# Designing a minibinder for a Bacillus XRE family transcriptional regulator

Target, the XRE family regulator: MKKQKSKARTWLTTLRKRKRMTQEEIASKSFIDRAYYAQIENGDRNPSEEIRQKIAGILDFHPSTFILADESPFRFAMEQAPMVIAHCDLDLRYTWLFNPHADFSSEESIGMRDDELADNSGTRALMQLKQKVIETGKSFREEITFPLSDGELTYVVFARPLLNGEGKIIGAATASTGISSTDADT

Starting binder: DFSFSARERKRVLRHMIEMAEDAISVLMERASRGGNSRAREALASYRRVFRLFRPAYDALSRARDDQ

Modelled complex:
């Protein structure tokens, strides 16, 4: 029997496990007890802004991920748009991925690089775009075509640096929307 | 339990609205070229998202922050 995914913060659990940290270690570094941290991960408690900042800093993700993952109006509305939203760290590993193409799983993609999920011309171009954002600190817009299981799809990808509260680059953020069509052009 | 601050919500809403406006602009251009059914469906979805978030953003934009 499956647990209710909308309650648990499985993305947070995945990021912790990818760092090979226990709940006790995160709680200690965040100056909270382990039981409270466990409740944060299982969705029973909402952390303060200060605690969100500490956890995000320890696990190398942007603290806005709590809002993006939790707020029902944001999550529900974004599920209705054909927009893929993602954050990655400086090593191009996903720290958050929302609404990906059906070939991928948001949960299984956390901690992975694009070429570990699929190695093709689209994922290589996407990684090059993300690397350029990180290296230059500038924002870019690029059309990228992906060879996917249901055909070639072209996305316009908006990419920008992901900054912490001190203005330091901690990764890249992307927003992508499908623009390809085989119906009208053929 | 703690809630997200008005400042944090406004920042996230602004980001989402800006992305939706950018996507709408691209999709309108692509739809005008060929009546692309995918672009037309996506455009309707983005307009629905914008309709859901715009009143919340406007309310937050009118709220005062100590920042």
């Amino acid at each position: 029997m499956k647990k209710q995914k909308s309650k648990a913060r499985t993305w947070l659990t995945t990021l912790r496990k990818r760092k090979r940290m226990t709940q006790e270690e995160i709680a200690s570094k965040s100056f909270i007890d382990r039981a409270y941290y466990a409740q944060i991960e299982n969705g029973d408690r909402n952390p303060s802004e200060e605690i969100r900042q500490k956890i995000a800093g320890i696990l190398d993700f942007h603290p806005s991920t709590f809002i993006l993952a939790d707020e029902s109006p944001f999550r529900f509305a974004m599920e209705q748009a054909p927009m893929v939203i993602a954050h990655c760290d400086l090593d191009l590993r996903y720290t958050w991925l929302f609404n990906p193409h059906a070939d991928f799983s948001s949960e299984e993609s956390i901690g992975m690089r694009d070429d570990e999920l699929a190695d093709n011309s689209g994922t290589r171009a996407l990684m090059q775009l993300k690397q350029k954002v990180i290296e230059t600190g500038k924002s870019f817009r690029e059309e990228i075509t992906f060879p996917l299981s249901d055909g070639e799809l072209t996305y316009v990808v908006f990419a920008r640096p992901l900054l912490n509260g001190e203005g330091k680059i901690i990764g890249a953020a992307t927003a992508s929307t499908g623009i390809s069509s085989t119906d009208a052009d053929t | 339990d703690f809630s997200f601050s008005a400042r944090e919500r406004k920042r996230v809403l602004r980001h989402m609205i800006e992305m939706a406006e950018d996507a709408i602009s691209v999709l309108m251009e692509r739809a005008s070229r060929g009546g692309n059914s995918r672009a037309r469906e996506a455009l309707a979805s983005y307009r629905r998202v914008f309709r859901l978030f715009r009143p919340a953003y406007d309310a937050l934009s009118r709220a005062r922050d100590d920042q």

All structures and binding effects described here are computed predictions, not measurements.

## Helix 1 and the target's strands

Problem 1. Does the binder's F4N, D22V, V26M variant show enhanced predicted affinity over the starting design?

Solution. No, comparable, so the starting design remains the parent, the best design so far. In its N-terminal loop, F4 rests on target R52, F66, I67, D70 and E71. In helix 1, D22 and V26 meet target F158, with V26 also reaching target R141 and V156. The variant cannot be placed reliably, so its contacts are unknown.

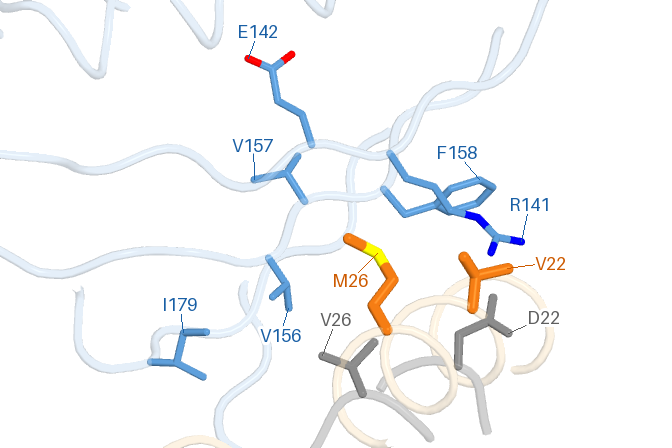
D22V and V26M near target R141, V156 and F158, with old side chains gray, new ones orange and target residues blue. Dashes in these pictures mark polar contacts in a single prediction; a bond that most other predictions lack is treated as absent in the text.

Problem 2. Is predicted binding increased, decreased or unchanged by D22I, A23W and V26D together?

Solution. Decreased. A23 only grazes target F158 and T177. Tryptophan may crowd that spot, while aspartate at 26 brings charge toward the nonpolar target V156 and F158. With no dependable pose, both explanations are tentative.

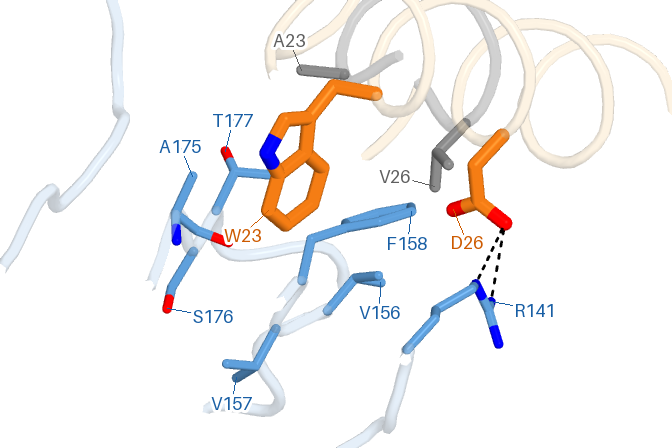
A23W and V26D near target V156, F158 and T177.

## The N-terminal loop and helix 2

Problem 3. If F4Y and S45G are made, is the result a stronger or weaker predicted binder?

Solution. Neither; comparable to before, and the parent stays. Y4 keeps the ring's packing and adds hydrogen bonds to target D70 and the backbone of target F66. In helix 2, S45 lies against target P82, whereas G45 merely brushes target Q80. A gain and a loss may be cancelling.

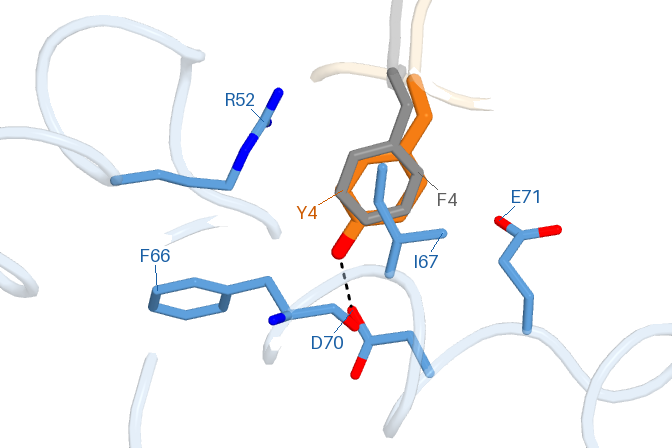
F4Y among target R52, F66, I67, D70 and E71.

Problem 4. Suppose the parent acquires A56L: which way does predicted binding move?

Solution. Probably nowhere; it stays flat, and A56L is not kept here. A56, in helix 2, has no lasting contact with the target. Leucine offers more reach, but the variant's position is too uncertain to show whether it touches anything.

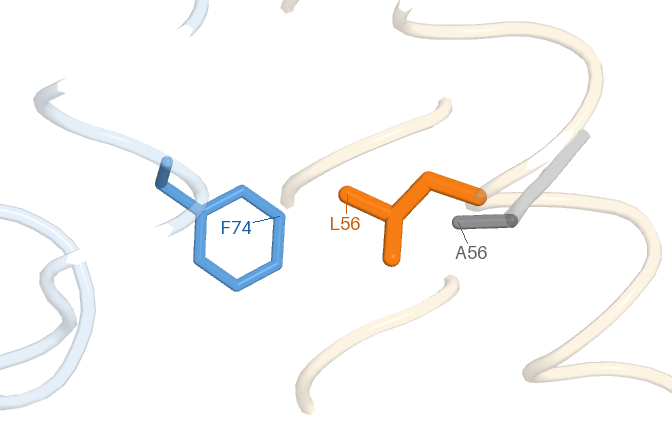
A56L near target F74.

Problem 5. Which is predicted to bind more tightly, the F4W, Y46K variant or the parent?

Solution. The parent. Its Y46, in helix 2, lies against target P82, M83 and T177 and hydrogen-bonds to that threonine. Flexible, charged lysine seems a poor replacement for this ring, and tryptophan may fit the F4 site badly. No trustworthy pose emerges, and the two effects cannot be separated.

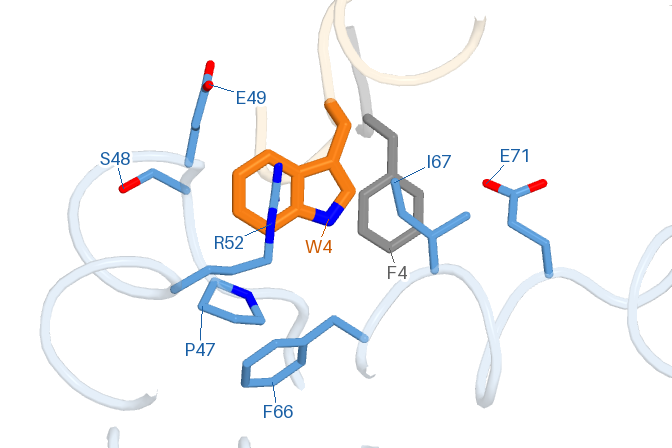
F4W, laid onto the parent's pose, near target R52, F66, I67 and E71.

## Positions 8 and 46 and the loops

Problem 6. Do E8I and A20R compromise predicted binding?

Solution. Yes, it is compromised. In helix 1, E8 forms a salt bridge with target R52 and touches target I67 and the like-charged E49. Isoleucine removes the possible repulsion but cannot form the bridge. A20 hardly reaches target M83, yet arginine there could be too bulky. The variant's placement is unresolved, so either may be responsible.

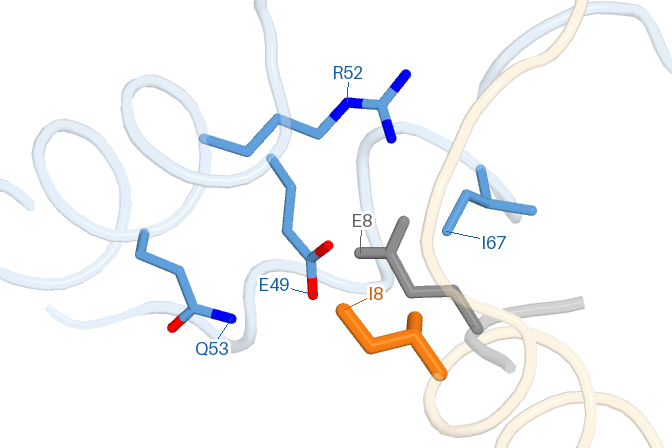
E8I near target E49, R52 and I67.

Problem 7. Does the F2H, A42L variant show enhanced predicted affinity over the parent?

Solution. No, comparable; the parent stands. F2, in the N-terminal loop, leans on target P47 and S48, and A42, in helix 2, on target P82. A more polar ring and a larger nonpolar side chain seem tolerated together, though their contacts cannot be established.

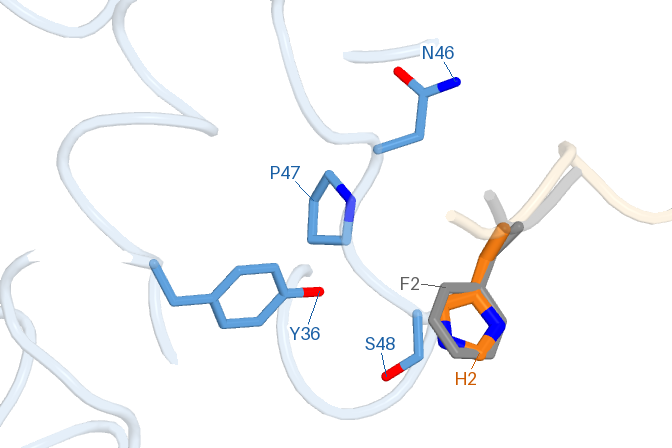
F2H near target N46, P47 and S48.

Problem 8. Is the predicted effect of D1G with Y46L increased, decreased or unchanged binding?

Solution. Decreased. Glycine removes the terminal side chain that meets target R45. Leucine stays hydrophobic but lacks the ring and hydroxyl that Y46 presents to target P82, M83 and T177. A second setback involving Y46 suggests that it matters, although no firm pose is available and D1G may contribute.

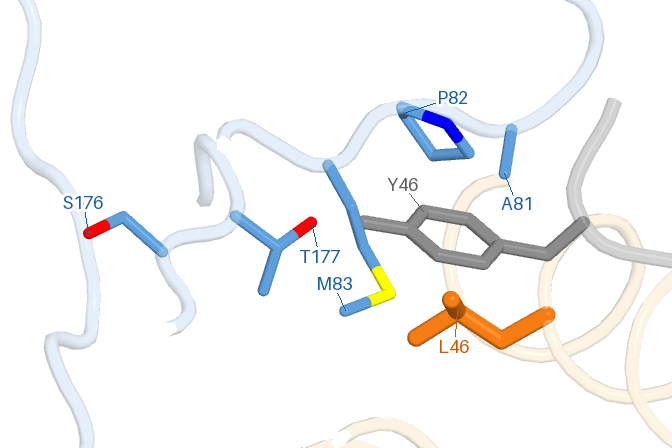
Y46L near target P82, M83 and T177.

Problem 9. With E8W and G35M, is the result a stronger or weaker predicted binder?

Solution. Weaker. Tryptophan, like isoleucine, cannot pair its way into a salt bridge with target R52. G35 makes no steady target contact, but it sits in the loop between the helices, where glycine's flexibility may help the turn. Both are inferences, since the modelled complex is uncertain.

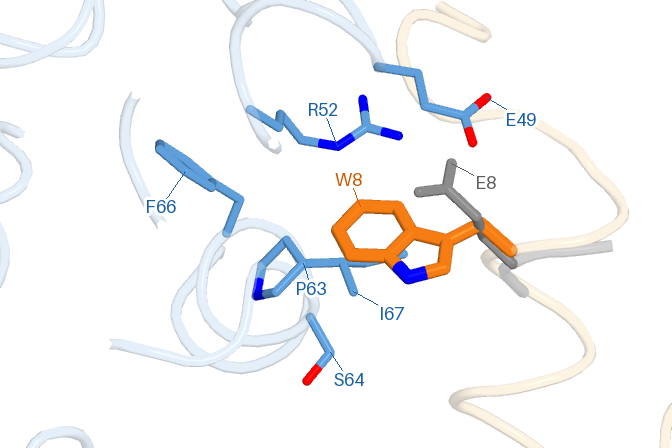
E8W near target E49, R52, F66 and I67.

## Helix 1 and its neighbours

Problem 10. If the parent acquires E18D, which way does predicted binding move?

Solution. It most likely stays flat, and the parent is retained. Neither acid engages the target steadily from this helix 1 position. Elsewhere, binder F53 loses its contact with target F74, at no evident cost.

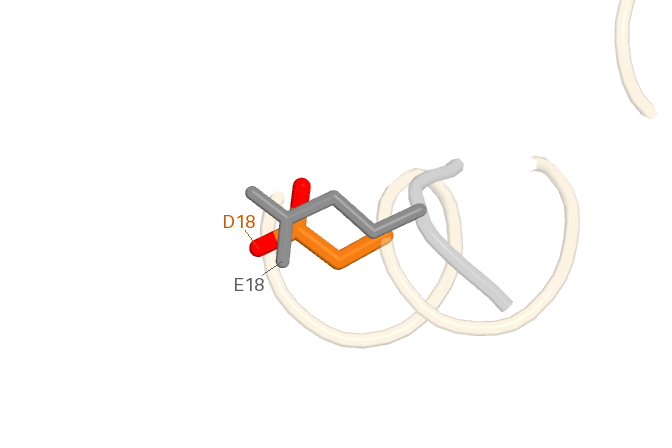
E18D, with no target residue close enough to draw.

Problem 11. Between the E8P, V26A variant and the parent, which is the tighter predicted binder?

Solution. The parent. Proline gives up the salt bridge to target R52 and may distort helix 1. Alanine offers less surface than V26 to target R141, V156 and F158. The new contacts are unknown, but losing E8 is common to this trial and trials 6 and 9.

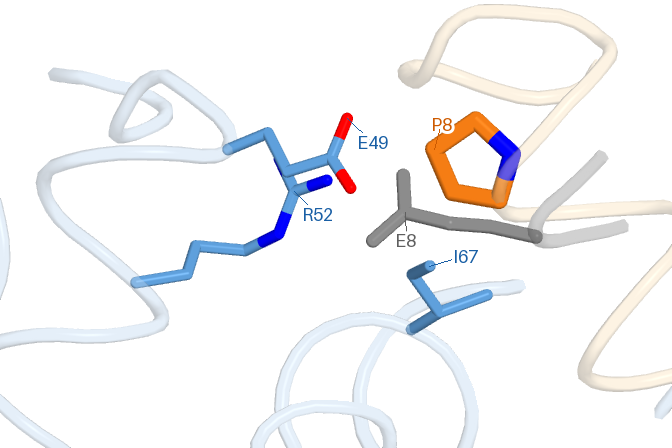
E8P near target E49, R52 and I67.

Problem 12. Do F4Y, R9K and N36D compromise predicted binding?

Solution. No, it is intact, though no better, so none is kept here. Y4 preserves an aromatic ring, and K9 preserves the charge with which R9 pairs with target E71. N36, in the connecting loop, only skims target I179 and S180. These are mild changes, but the variant's pose is too doubtful to confirm which contacts survive.

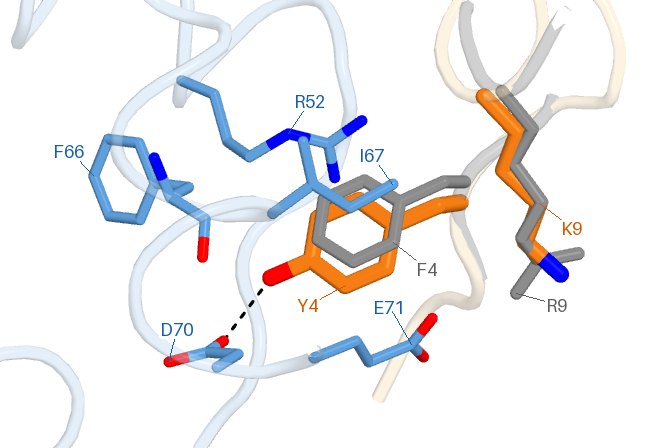
F4Y and R9K near target R52, F66, D70 and E71.

Problem 13. Does the V12I, V49K variant show enhanced predicted affinity over the parent?

Solution. No, diminished. V12, in helix 1, sits against target I67 and F74, and V49, in helix 2, against target A77 and A81. Lysine plausibly brings too much length and charge to those alanines, but without a reliable pose, crowding by I12 remains possible too.

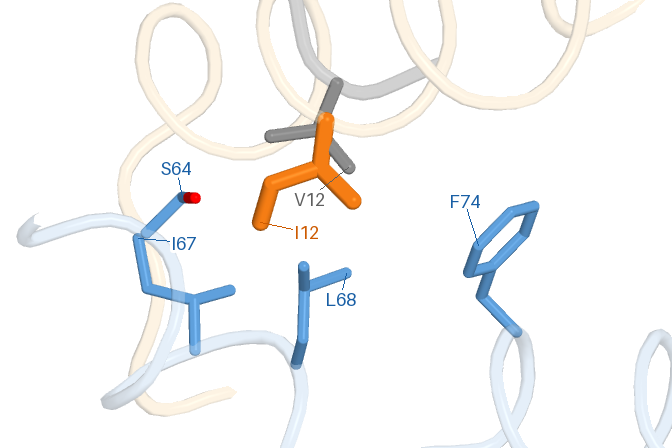
V12I near target I67, L68 and F74.

Problem 14. Is predicted binding increased, decreased or unchanged by F4Y, M19F and R30E?

Solution. Increased, and all three pass into the new parent. Y4 again hydrogen-bonds to target D70 and the F66 backbone. In helix 1, F19 keeps methionine's contacts with target M83 and A175 and adds target F158 and S176. E30 touches target I179, as R30 does, but lies near the like-charged target E143.

Elsewhere, binder S45 gains target A81 and binder R48 hydrogen-bonds to target Q80, while binder V49 and F53 lose target A77 and F74, respectively. Fuller packing by F19 is a plausible source of the gain, but no trial isolates it.

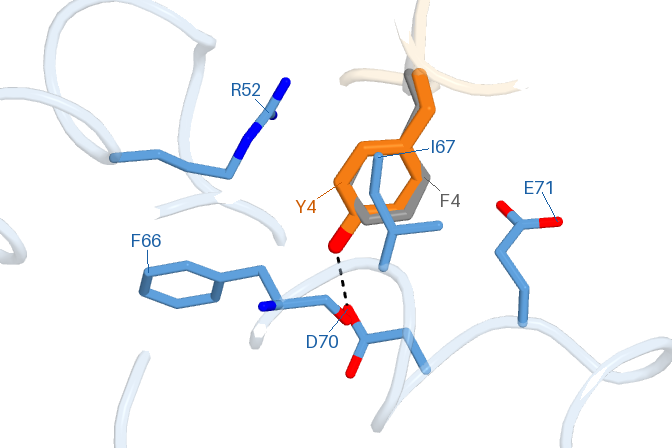
F4Y against target R52, F66, I67, D70 and E71.

## Helix 2 and position 4

Problem 15. If E41R is made, is the result a stronger or weaker predicted binder?

Solution. Stronger, and this variant becomes the parent. Neither glutamate nor arginine at this helix 2 position contacts the target steadily, and binder R48 loses its hydrogen bond to target Q80. The contacts do not explain the gain; overall charge or helix stability might.

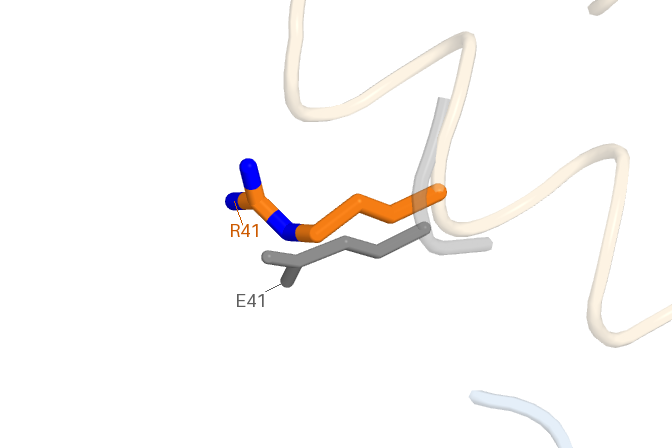
E41R, with no target residue near enough to show.

Problem 16. Suppose the parent acquires M16A, E30D and Y46F: which way does predicted binding move?

Solution. Sharply downward, most likely. Alanine removes most of the side chain that M16, in helix 1, lays on target M78 and I85. Phenylalanine lacks the hydroxyl for Y46's hydrogen bonds to target T177 and the M83 backbone. D30 shortens the side chain beside target I179. No credible pose results, and the loss cannot be assigned to one substitution.

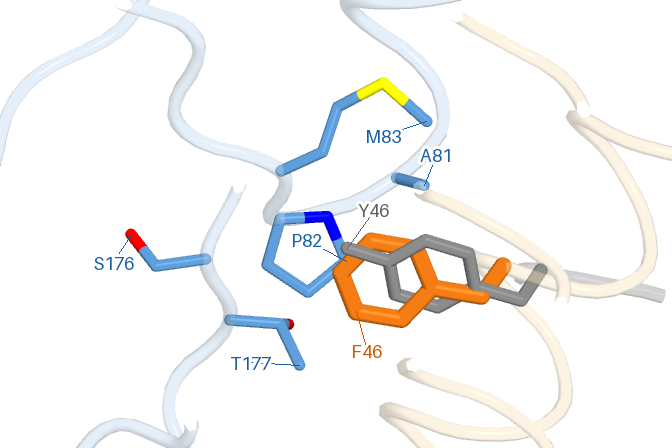
Y46F, laid onto the parent's pose, near target P82, M83 and T177.

Problem 17. Which is predicted to bind more tightly, the Y4W variant or the parent?

Solution. The parent. W4 still meets target R52, F66, I67 and D70, but trades target E71 for P47 and loses tyrosine's hydrogen bonds. Binder D1 loses its contacts with target R45 and N46, and binder F2 its backbone hydrogen bond to that asparagine. This lone substitution suggests that the larger ring disturbs the N-terminal loop.

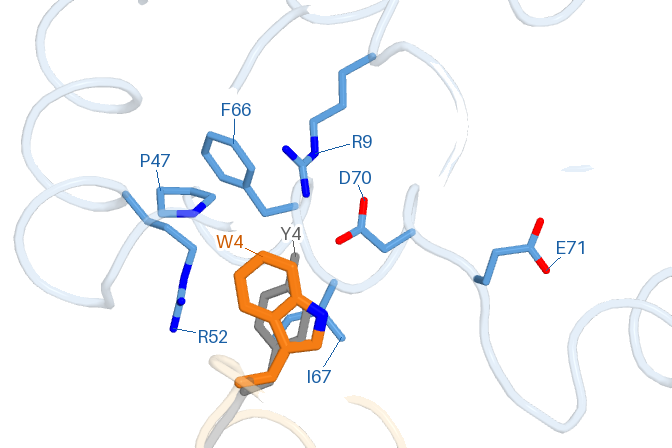
Y4W near target P47, R52, F66, I67 and D70.

Problem 18. Do V49A and A56L compromise predicted binding?

Solution. They don't; they strengthen it, and both are kept. V49 rests on target Q80, whereas A49 only lightly touches target A77, Q80, A81 and M83. L56 reaches target P73 and F74, where alanine has no steady partner. Binder F19, L52 and F53 gain target I85, Q80 and M83, respectively, while binder D1 and E8 lose packing on target R45 and I67.

The smaller A49 may let helix 2 settle so that L56 can engage. A56L alone is neutral in trial 4, but on a different parent, so neither substitution can take sole credit.

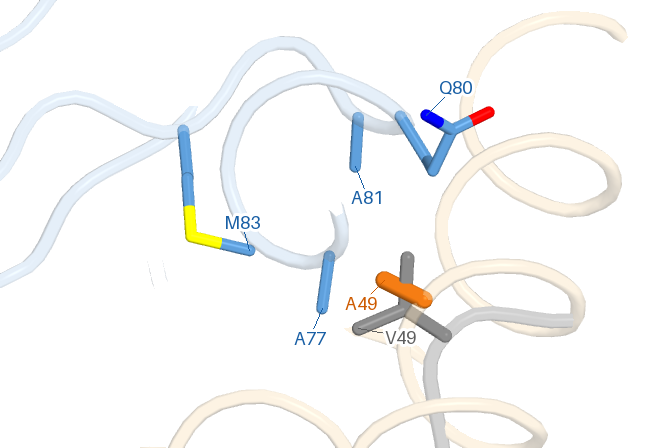
V49A near target A77, Q80, A81 and M83.

## The assembled interface

The best design carries F4Y, M19F, R30E, E41R, V49A and A56L. It is predicted to bind far better than the starting design, and its interface is modelled with confidence.

Final binder: DFSYSARERKRVLRHMIEFAEDAISVLMEEASRGGNSRARRALASYRRAFRLFRPLYDALSRARDDQ

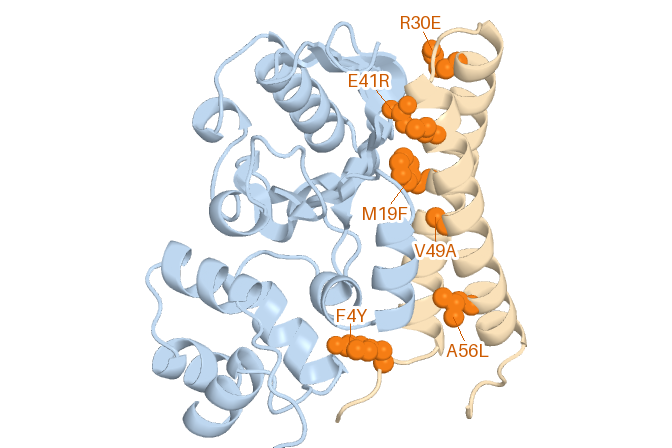
The final complex, with the target pale blue, the binder pale orange and side chains that differ from the start as orange spheres.

## What the target wants

The predictions favor a broad hydrophobic face. In helix 1, binder V12 and L13 cover target F74, M16 meets target M78 and I85, and aromatic F19 spans target M83, I85, F158 and A175. In helix 2, they favor a small residue at 49 together with leucine at 56, while L52 and F53 cover target A77 and its neighbours.

Polar contacts frame this face. The predictions favor tyrosine at binder position 4, hydrogen-bonded to target D70; glutamate at 8, paired with target R52; and tyrosine at 46, bonded to target T177 and the nearby backbone. Arginine at 41 is also favored, without a direct contact to explain it.

The clearest thing to avoid is tryptophan at 4. The predictions also disfavor replacing E8 or Y46, shrinking M16, and placing aspartate at 26 or lysine at 49, although each of those warnings comes from substitutions tested in combination.